Side-chain swaps in an antibody Fv directed at an ACB domain-containing protein

The starting design is an antibody Fv that rests its heavy-chain loops on a largely helical face of an ACB domain-containing protein from Gnathostomata. Every structure and binding outcome described here is a computational prediction, and none has been measured.

Target sequence: VWFKGESDIFKASVGKVSRFPSNDMMLKFYSYYKQATLGPCNIPRPGFWDAVGKAKWDAWNSLGDMEKEEAMSAYVDEMKLVGSTPTIF

Starting design: VH: EVQLVQSGAEVKKPGSSVKVSCKASGYSSYIFWLHWVRQAPGQGLEWIGYIFPLIDRIKYAQKFQGRVTLTSDKSTSTAYMELSSLRSEDTAVYYCARGERRGDPLDVWGQGTTVTVSS VL: DIQMTQSPSSLSASVGDRVTITCRASEHIRNSLSWYQQKPGKVPKLLIYNVDKLAEGVPSRFSGSGSGTDFTLTISSLQPEDVATYYCQHQSSYGSTFGQGTRLEIK

Predicted starting complex, target first:
């Protein structure tokens, strides 16, 4: 059976950025996380002085109308592909 | 401010392949949903597929599944559409077009690449 | 794949006429419905997005409406420069589909 649903795996995986092989992979997980928790991006794009913040905002904003449930599922599915096993907390 | 510039016209023989490039310019060129759309002479617009490199998402219209491959090169901000096993009915203008976000309208279009398939 | 059927396939109208073009989806869709104008020899241009939102720079004589499966593009007073082919487009998680197009001409 699924592990109390994708929500539990999602929560266990949050904040493990240092385990990802690239910045692109980190942005993928960040964007799914923000979409799953807050929905479509609703804040202004960071200014030119914040290159990392702009990249993160762009990744989140690009998911557009993706439903929260879909974003959560995508996050979990991607964690499975990279071989990460969620830790029950 | 975002522009899409496509490669030049191609003339191909049946059975061969064509690879059309689409280079994006502008600040956010590496993050967007890039669609490919074609238009045969005198015909309507036909959606081929999209690619969104950030999340490794690629989707093809069923008609093109198995013959089309969409790829991208983030270092050059260039996307590619390769169509194989060409037939005369593949003669068309091929467009790349972008949606800023998933589900957004196609607000920026490339100039089009004419592909002619003839023997 | 969702099918998008436009009606009519072509029409002729006089300058000043109110013109209505419809687009019917094969199933209930949300608001990711757009309209494009393509003049002869040109690339398509976005007119309307999210069913009823006017794209920047598009004259106010263009409007969109509809919901569910039935959507309409309206030109309130046809102008000579509106000669074009018009396309509706739907996007979903499974991809995108264009209508077959409606060719509009001046009588």
């Amino acid at each position: 059976v699924w592990f109390k649903g994708e929500s539990d795996i999602f929560k266990a995986s949050v904040g493990k950025v240092s385990r990802f092989p690239s910045n692109d992979m980190m942005l993928k997980f960040y964007s799914y996380y923000k979409q799953a928790t807050l929905g479509p991006c609703n804040i202004p794009r960071p200014g030119f002085w914040d290159a990392v913040g702009k990249a993160k905002w762009d990744a989140w904003n690009s998911l557009g109308d993706m439903e929260k449930e879909e974003a959560m599922s995508a996050y979990v599915d991607e964690m499975k592909l990279v071989g990460s096993t969620p830790t029950i907390f | 401010e975002v522009q899409l510039v496509q490669s030049g016209a191609e003339v191909k023989k049946p059975g061969s392949s064509v690879k059309v490039s689409c280079k994006a310019s502008g600040y956010s060129s590496y993050i967007f949903w890039l669609h490919w759309v074609r238009q045969a002479p005198g015909q309507g617009l036909e959606w081929i597929g999209y690619i969104f490199p950030l999340i490794d998402r690629i989707k093809y219209a069923q008609k093109f599944q198995g013959r089309v491959t969409l790829t991208s090169d983030k270092s050059t901000s260039t996307a590619y559409m390769e169509l194989s096993s060409l037939r005369s009915e593949d003669t068309a203008v091929y467009y790349c077009a972008r949606g800023e976000r998933r589900g957004d309208p196609l607000d920026v279009w490339g100039q089009g690449t004419t592909v002619t398939v003839s023997s | 794949d969702i099918q998008m059927t436009q009606s009519p396939s072509s029409l002729s109208a006089s300058v000043g006429d109110r013109v209505t073009i419809t687009c019917r989806a094969s199933e209930h869709i949300r608001n990711s419905l757009s309209w494009y104008q393509q003049k002869p020899g040109k690339v398509p241009k976005l007119l309307i997005y999210n069913v009823d939102k006017l794209a920047e720079g598009v004259p106010s004589r263009f409007s969109g409406s509809g919901s569910g499966t039935d959507f309409t593009l309206t030109i309130s007073s046809l102008q000579p420069e509106d000669v074009a082919t018009y396309y509706c487009q739907h996007q979903s998680s499974y991809g995108s589909t264009f209508g077959q197009g409606t060719r509009l001409e001046i009588k």

HC and LC mark the binder's heavy and light chains, and residues without a prefix belong to the target. Numbering runs sequentially along each chain and follows no antibody scheme.

At the center of the site, HC W33, HC F52, HC R101 and HC R102 surround S62. To one side, HC L54 and HC I55 lie against L27, K28, Y32 and A59. Salt bridges join HC D56 to K28, HC K74 to D24 and HC R102 to E70. Each step alters the incumbent, the best design so far, and is judged against it.

1. HC R102->A shortens a CDR-H3 arginine that touches L63 and M66, pairs with E70 and shares a backbone hydrogen bond with S62. The swap is computed to be strongly favorable and enters the incumbent. Alanine keeps the backbone bond and the L63 contact, while HC W33 settles against S62 and L63. Removing bulk may let the loops sit closer, outweighing the lost salt bridge.

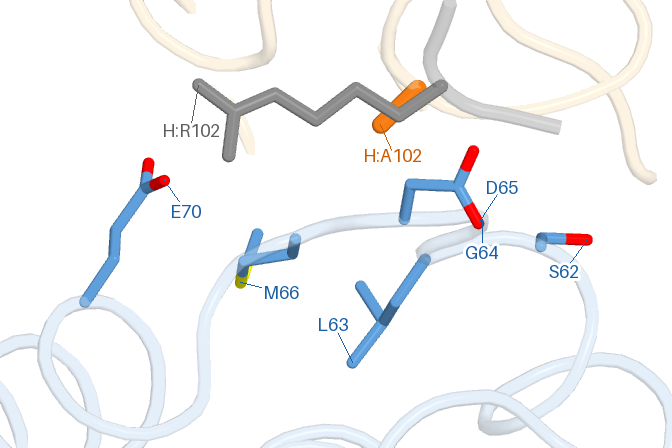
HC R102->A beside S62, L63, M66 and E70, with the old side chain gray, the new one orange and target residues blue. These views use one predicted model apiece and draw its polar contacts as dashes; a bond that most other predictions lack is treated as absent in the text.

2. HC G103->D adds a carboxylate where glycine makes no lasting contact. The variant ranks far worse and is dropped. The aspartate hydrogen-bonds to the backbone of D65 but lies near that residue's negative charge. Repulsion, or the loss of glycine's flexibility, may be costly in this setting.

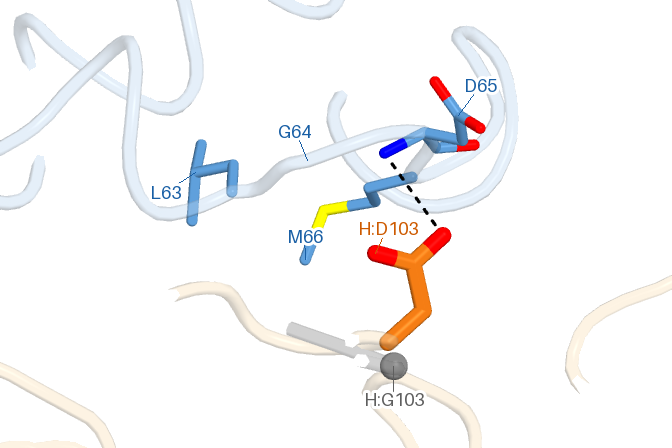
HC G103->D with L63, G64, D65 and M66.

3. HC I31->Y enlarges a CDR-H1 residue that only grazes D58 and S62. The calculation disfavors it, so isoleucine stays. Tyrosine leans on D58 and HC Y30 gains a hydrogen bond to D24, but HC I55 loses L27. The larger ring perhaps displaces the neighboring loop.

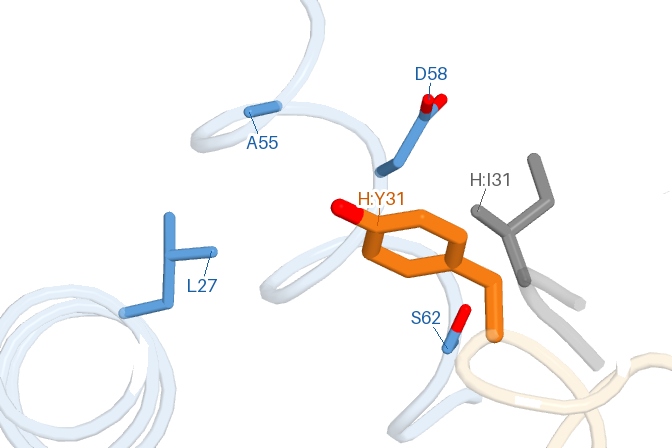
HC I31->Y with L27, A55, D58 and S62.

4. HC I55->F replaces a CDR-H2 isoleucine lying against L27, K28 and Y32. This design ranks better and becomes the incumbent. Phenylalanine keeps those partners, reaches S31 and L63, and hydrogen-bonds to K28 through its backbone. A broad ring probably fills the space between the helices more fully, although HC L54 gives up contacts.

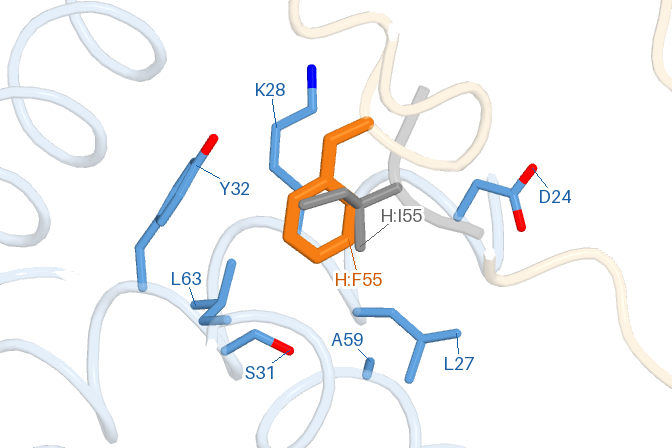
HC I55->F among L27, K28, S31, Y32 and L63.

5. HC G103->D is applied to the new incumbent, whose glycine still has no steady partner. The computed effect is about neutral, and the swap is not retained. Aspartate meets D65 just as in step 2, so these contacts do not explain the different outcomes. Its cost apparently depends on the surrounding design.

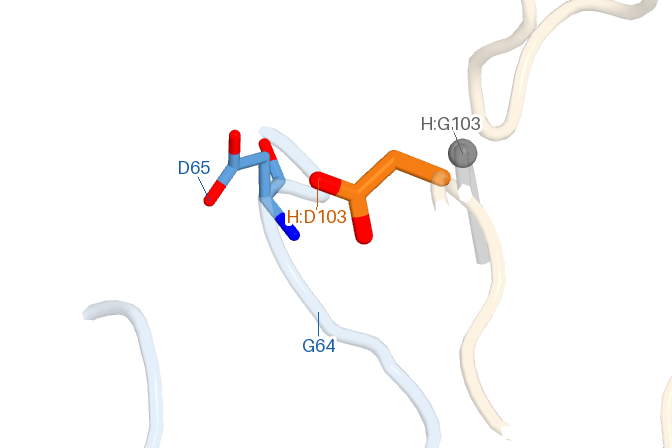
HC G103->D next to G64 and D65.

6. HC I31->D + HC F55->L changes both the isoleucine touching D58 and the ring spanning L27, K28, S31, Y32 and L63. The pair is computed to be unfavorable and is discarded. Aspartate finds no stable contact, while leucine loses S31, L63 and the backbone bond to K28. Either an acid near D58 or the smaller hydrophobe could be responsible.

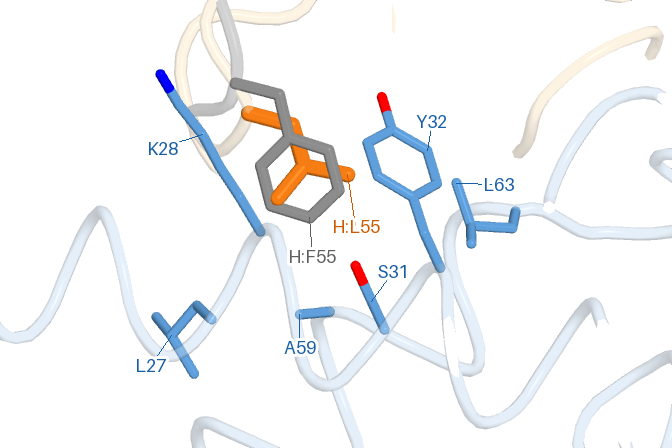
HC F55->L with L27, K28, S31, Y32 and L63.

7. HC W33->M removes an indole that rests on S62 and L63 and donates a hydrogen bond to the S62 backbone. The ranking is essentially unchanged, and tryptophan remains. Methionine has no persistent contact, but the HC I31 backbone now bonds to S62 and HC F52 meets L63, which may compensate.

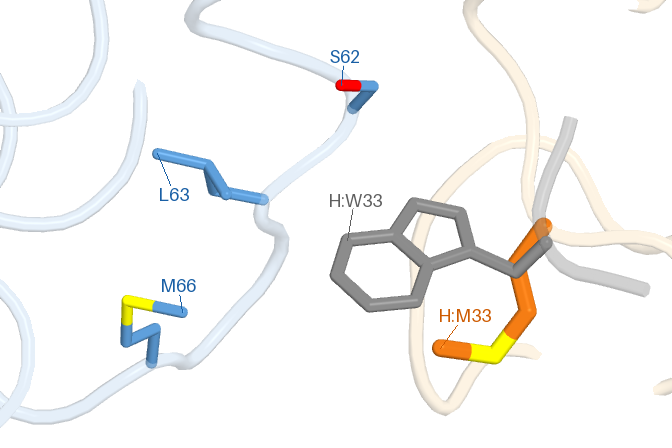
HC W33->M near S62, L63 and M66.

8. HC F55->L, on its own, exchanges the ring that reaches from L27, K28 and Y32 to S31 and L63. It ranks worse, leaving phenylalanine in place. Leucine holds only K28 and Y32, and a restored salt bridge from HC D56 to K28 does not make up the difference. Poorer filling is the likely cause, and could also account for step 6.

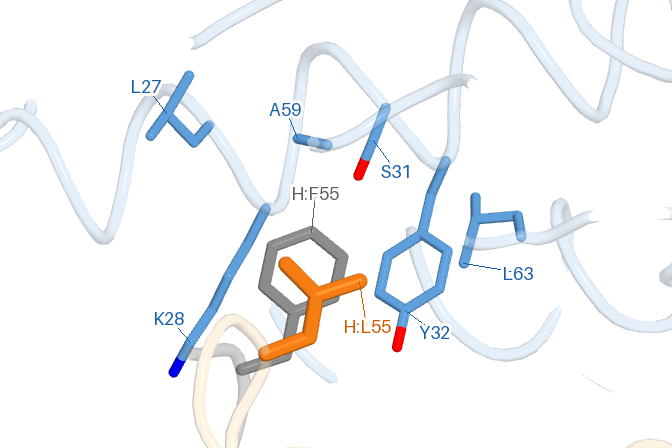
HC F55->L alongside K28, S31, Y32, A59 and L63.

9. HC A102->R + LC S93->A alters the alanine adjoining S62 and L63, and a CDR-L3 serine that touches M66 and hydrogen-bonds to E70. The calculation strongly disfavors the combination, and neither swap is kept. Arginine forms salt bridges with D65 and E70, while the light chain loses its serine hydrogen bond, the LC R30 bond to D65 and the LC Y94 contact with E70. Step 1 suggests that arginine bears some of the cost, but the serine's share is unresolved.

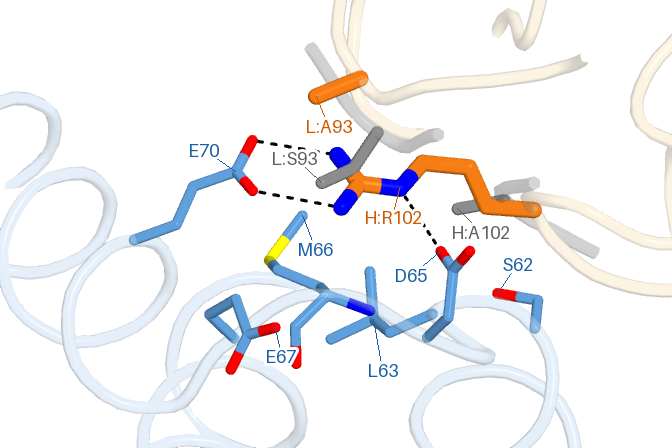
HC A102->R + LC S93->A with S62, L63, D65, M66 and E70.

10. HC F52->W + HC L54->V enlarges a ring resting on S62 and shortens a leucine that skims D24 and A59. The result ranks far worse and is set aside. Tryptophan extends to L63 and M66, valine just brushes K28, and HC W33 loses its bond to S62. Crowding between the two indoles is plausible, though neither swap is tested alone.

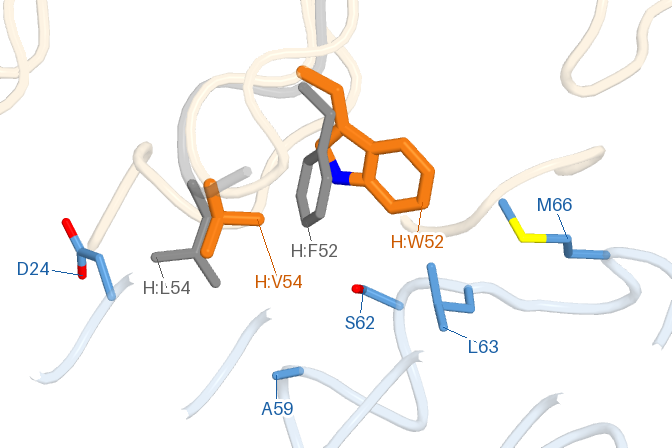
HC F52->W + HC L54->V with D24, A59, S62, L63 and M66.

11. HC I31->L + HC F55->L puts leucine in place of both the isoleucine on D58 and the ring between Y32 and L63. It is disfavored by the calculation, so the incumbent stands. HC L31 preserves the D58 contact, whereas HC L55 again misses S31 and L63. Given step 8, losing the ring may be explanation enough.

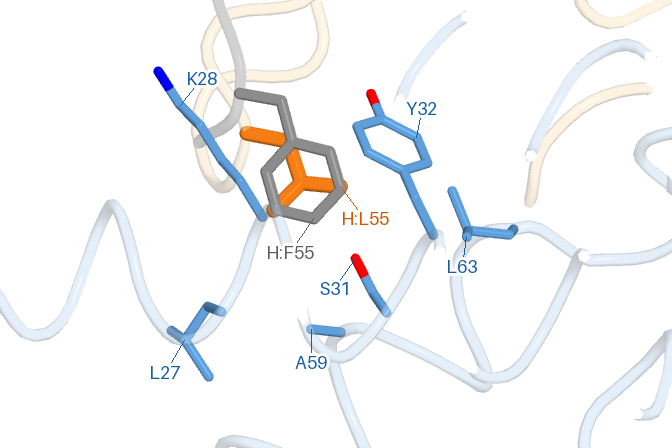
HC F55->L amid L27, K28, S31, Y32 and L63.

12. HC I31->V trims one carbon from the side chain touching D58. The variant ranks about level and is not adopted. Valine still reaches D58, suggesting that the extra carbon contributes little.

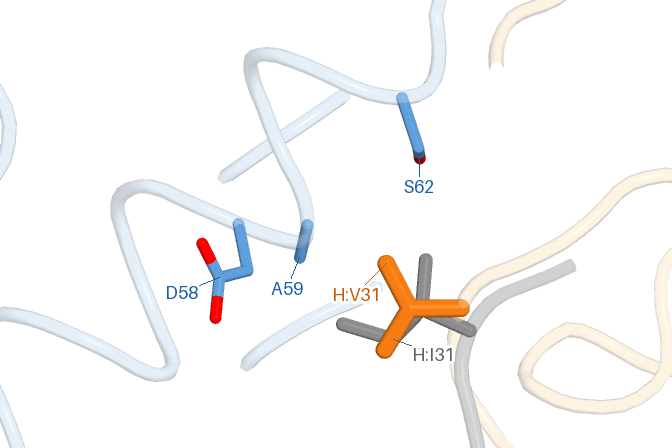
HC I31->V with D58, A59 and S62.

13. HC L54->H + LC S93->N replaces the leucine loosely adjoining D24 and A59 and the serine engaging M66 and E70. Together they are computed to be unfavorable, and both are dropped. Histidine makes only glancing contacts, asparagine keeps M66 but loses the E70 hydrogen bond, and the salt bridge from HC K74 to D24 opens. Either polar loss might matter.

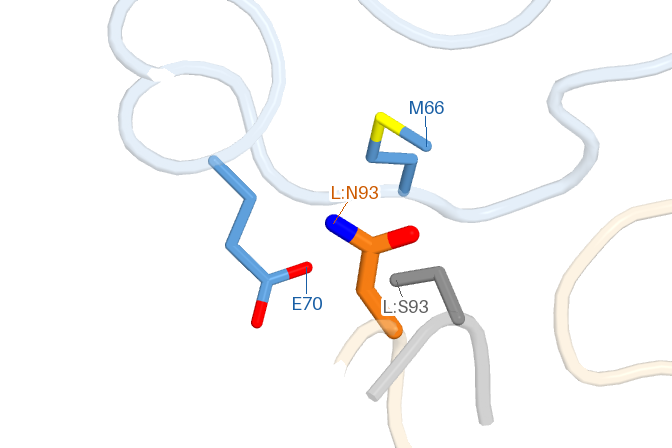
LC S93->N beside M66 and E70.

14. HC W33->N substitutes a small amide for the indole that bonds to S62 and covers L63. The calculation disfavors it heavily, and tryptophan is kept. Asparagine makes no steady contact, HC A102 loses L63, and HC D56 approaches the like-charged E78. Since methionine also lacks contacts yet is tolerated, nonpolar bulk here may support the surrounding loops.

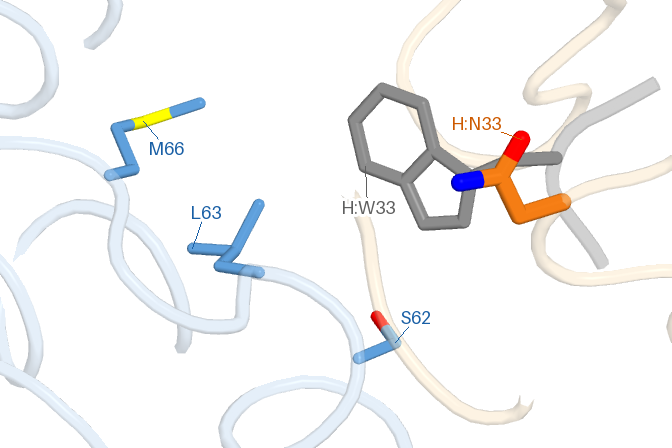
HC W33->N with S62, L63 and M66.

15. HC F52->H + HC E100->K changes the ring lying on S62 and reverses the charge of a CDR-H3 glutamate with no regular partner. The pair is favored by the calculation and is carried forward. Histidine hydrogen-bonds to S62, and lysine lightly touches N61 and S62. New hydrogen bonds also link HC S28 to R45 and HC S29 to D58. A polar partner for the serine and a more positive charge facing an acidic surface could each help, but their effects cannot be separated.

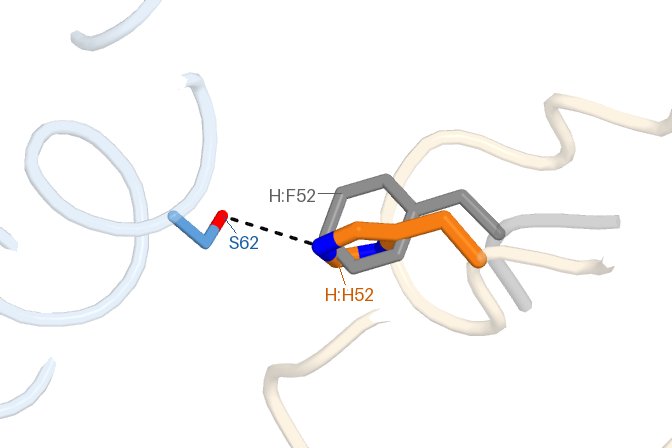
HC F52->H next to S62.

The best design overall carries HC F52->H + HC I55->F + HC E100->K + HC R102->A. It ranks far better than the start, and its interface is predicted with confidence.

Final design: VH: EVQLVQSGAEVKKPGSSVKVSCKASGYSSYIFWLHWVRQAPGQGLEWIGYIHPLFDRIKYAQKFQGRVTLTSDKSTSTAYMELSSLRSEDTAVYYCARGKRAGDPLDVWGQGTTVTVSS VL: DIQMTQSPSSLSASVGDRVTITCRASEHIRNSLSWYQQKPGKVPKLLIYNVDKLAEGVPSRFSGSGSGTDFTLTISSLQPEDVATYYCQHQSSYGSTFGQGTRLEIK

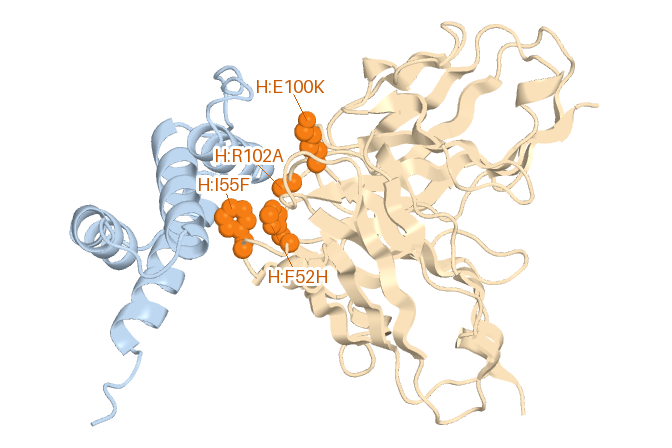
The final complex, with the target pale blue, the binder pale orange and side chains that differ from the start as orange spheres.

The predictions favor a binder that gathers closely around S62 and fills the neighboring patch formed by K28, S31, Y32 and L63. The clearest preferences are for an aromatic ring at HC 55 and a small residue at HC 102, whose backbone does the hydrogen bonding. HC 33 suits a large, mostly nonpolar side chain, and HC 31 a modest aliphatic one. Histidine at HC 52 and lysine at HC 100 are favored as a pair. Serine at LC 93 supplies a hydrogen bond to E70, though its value is never isolated.

The calculations argue against leucine at HC 55, arginine at HC 102, asparagine at HC 33, tyrosine at HC 31, and tryptophan at HC 52 combined with valine at HC 54. Aspartate at HC 103, beside D65, is at best neutral. On this surface, close fit appears to count for more in predicted binding than an additional salt bridge.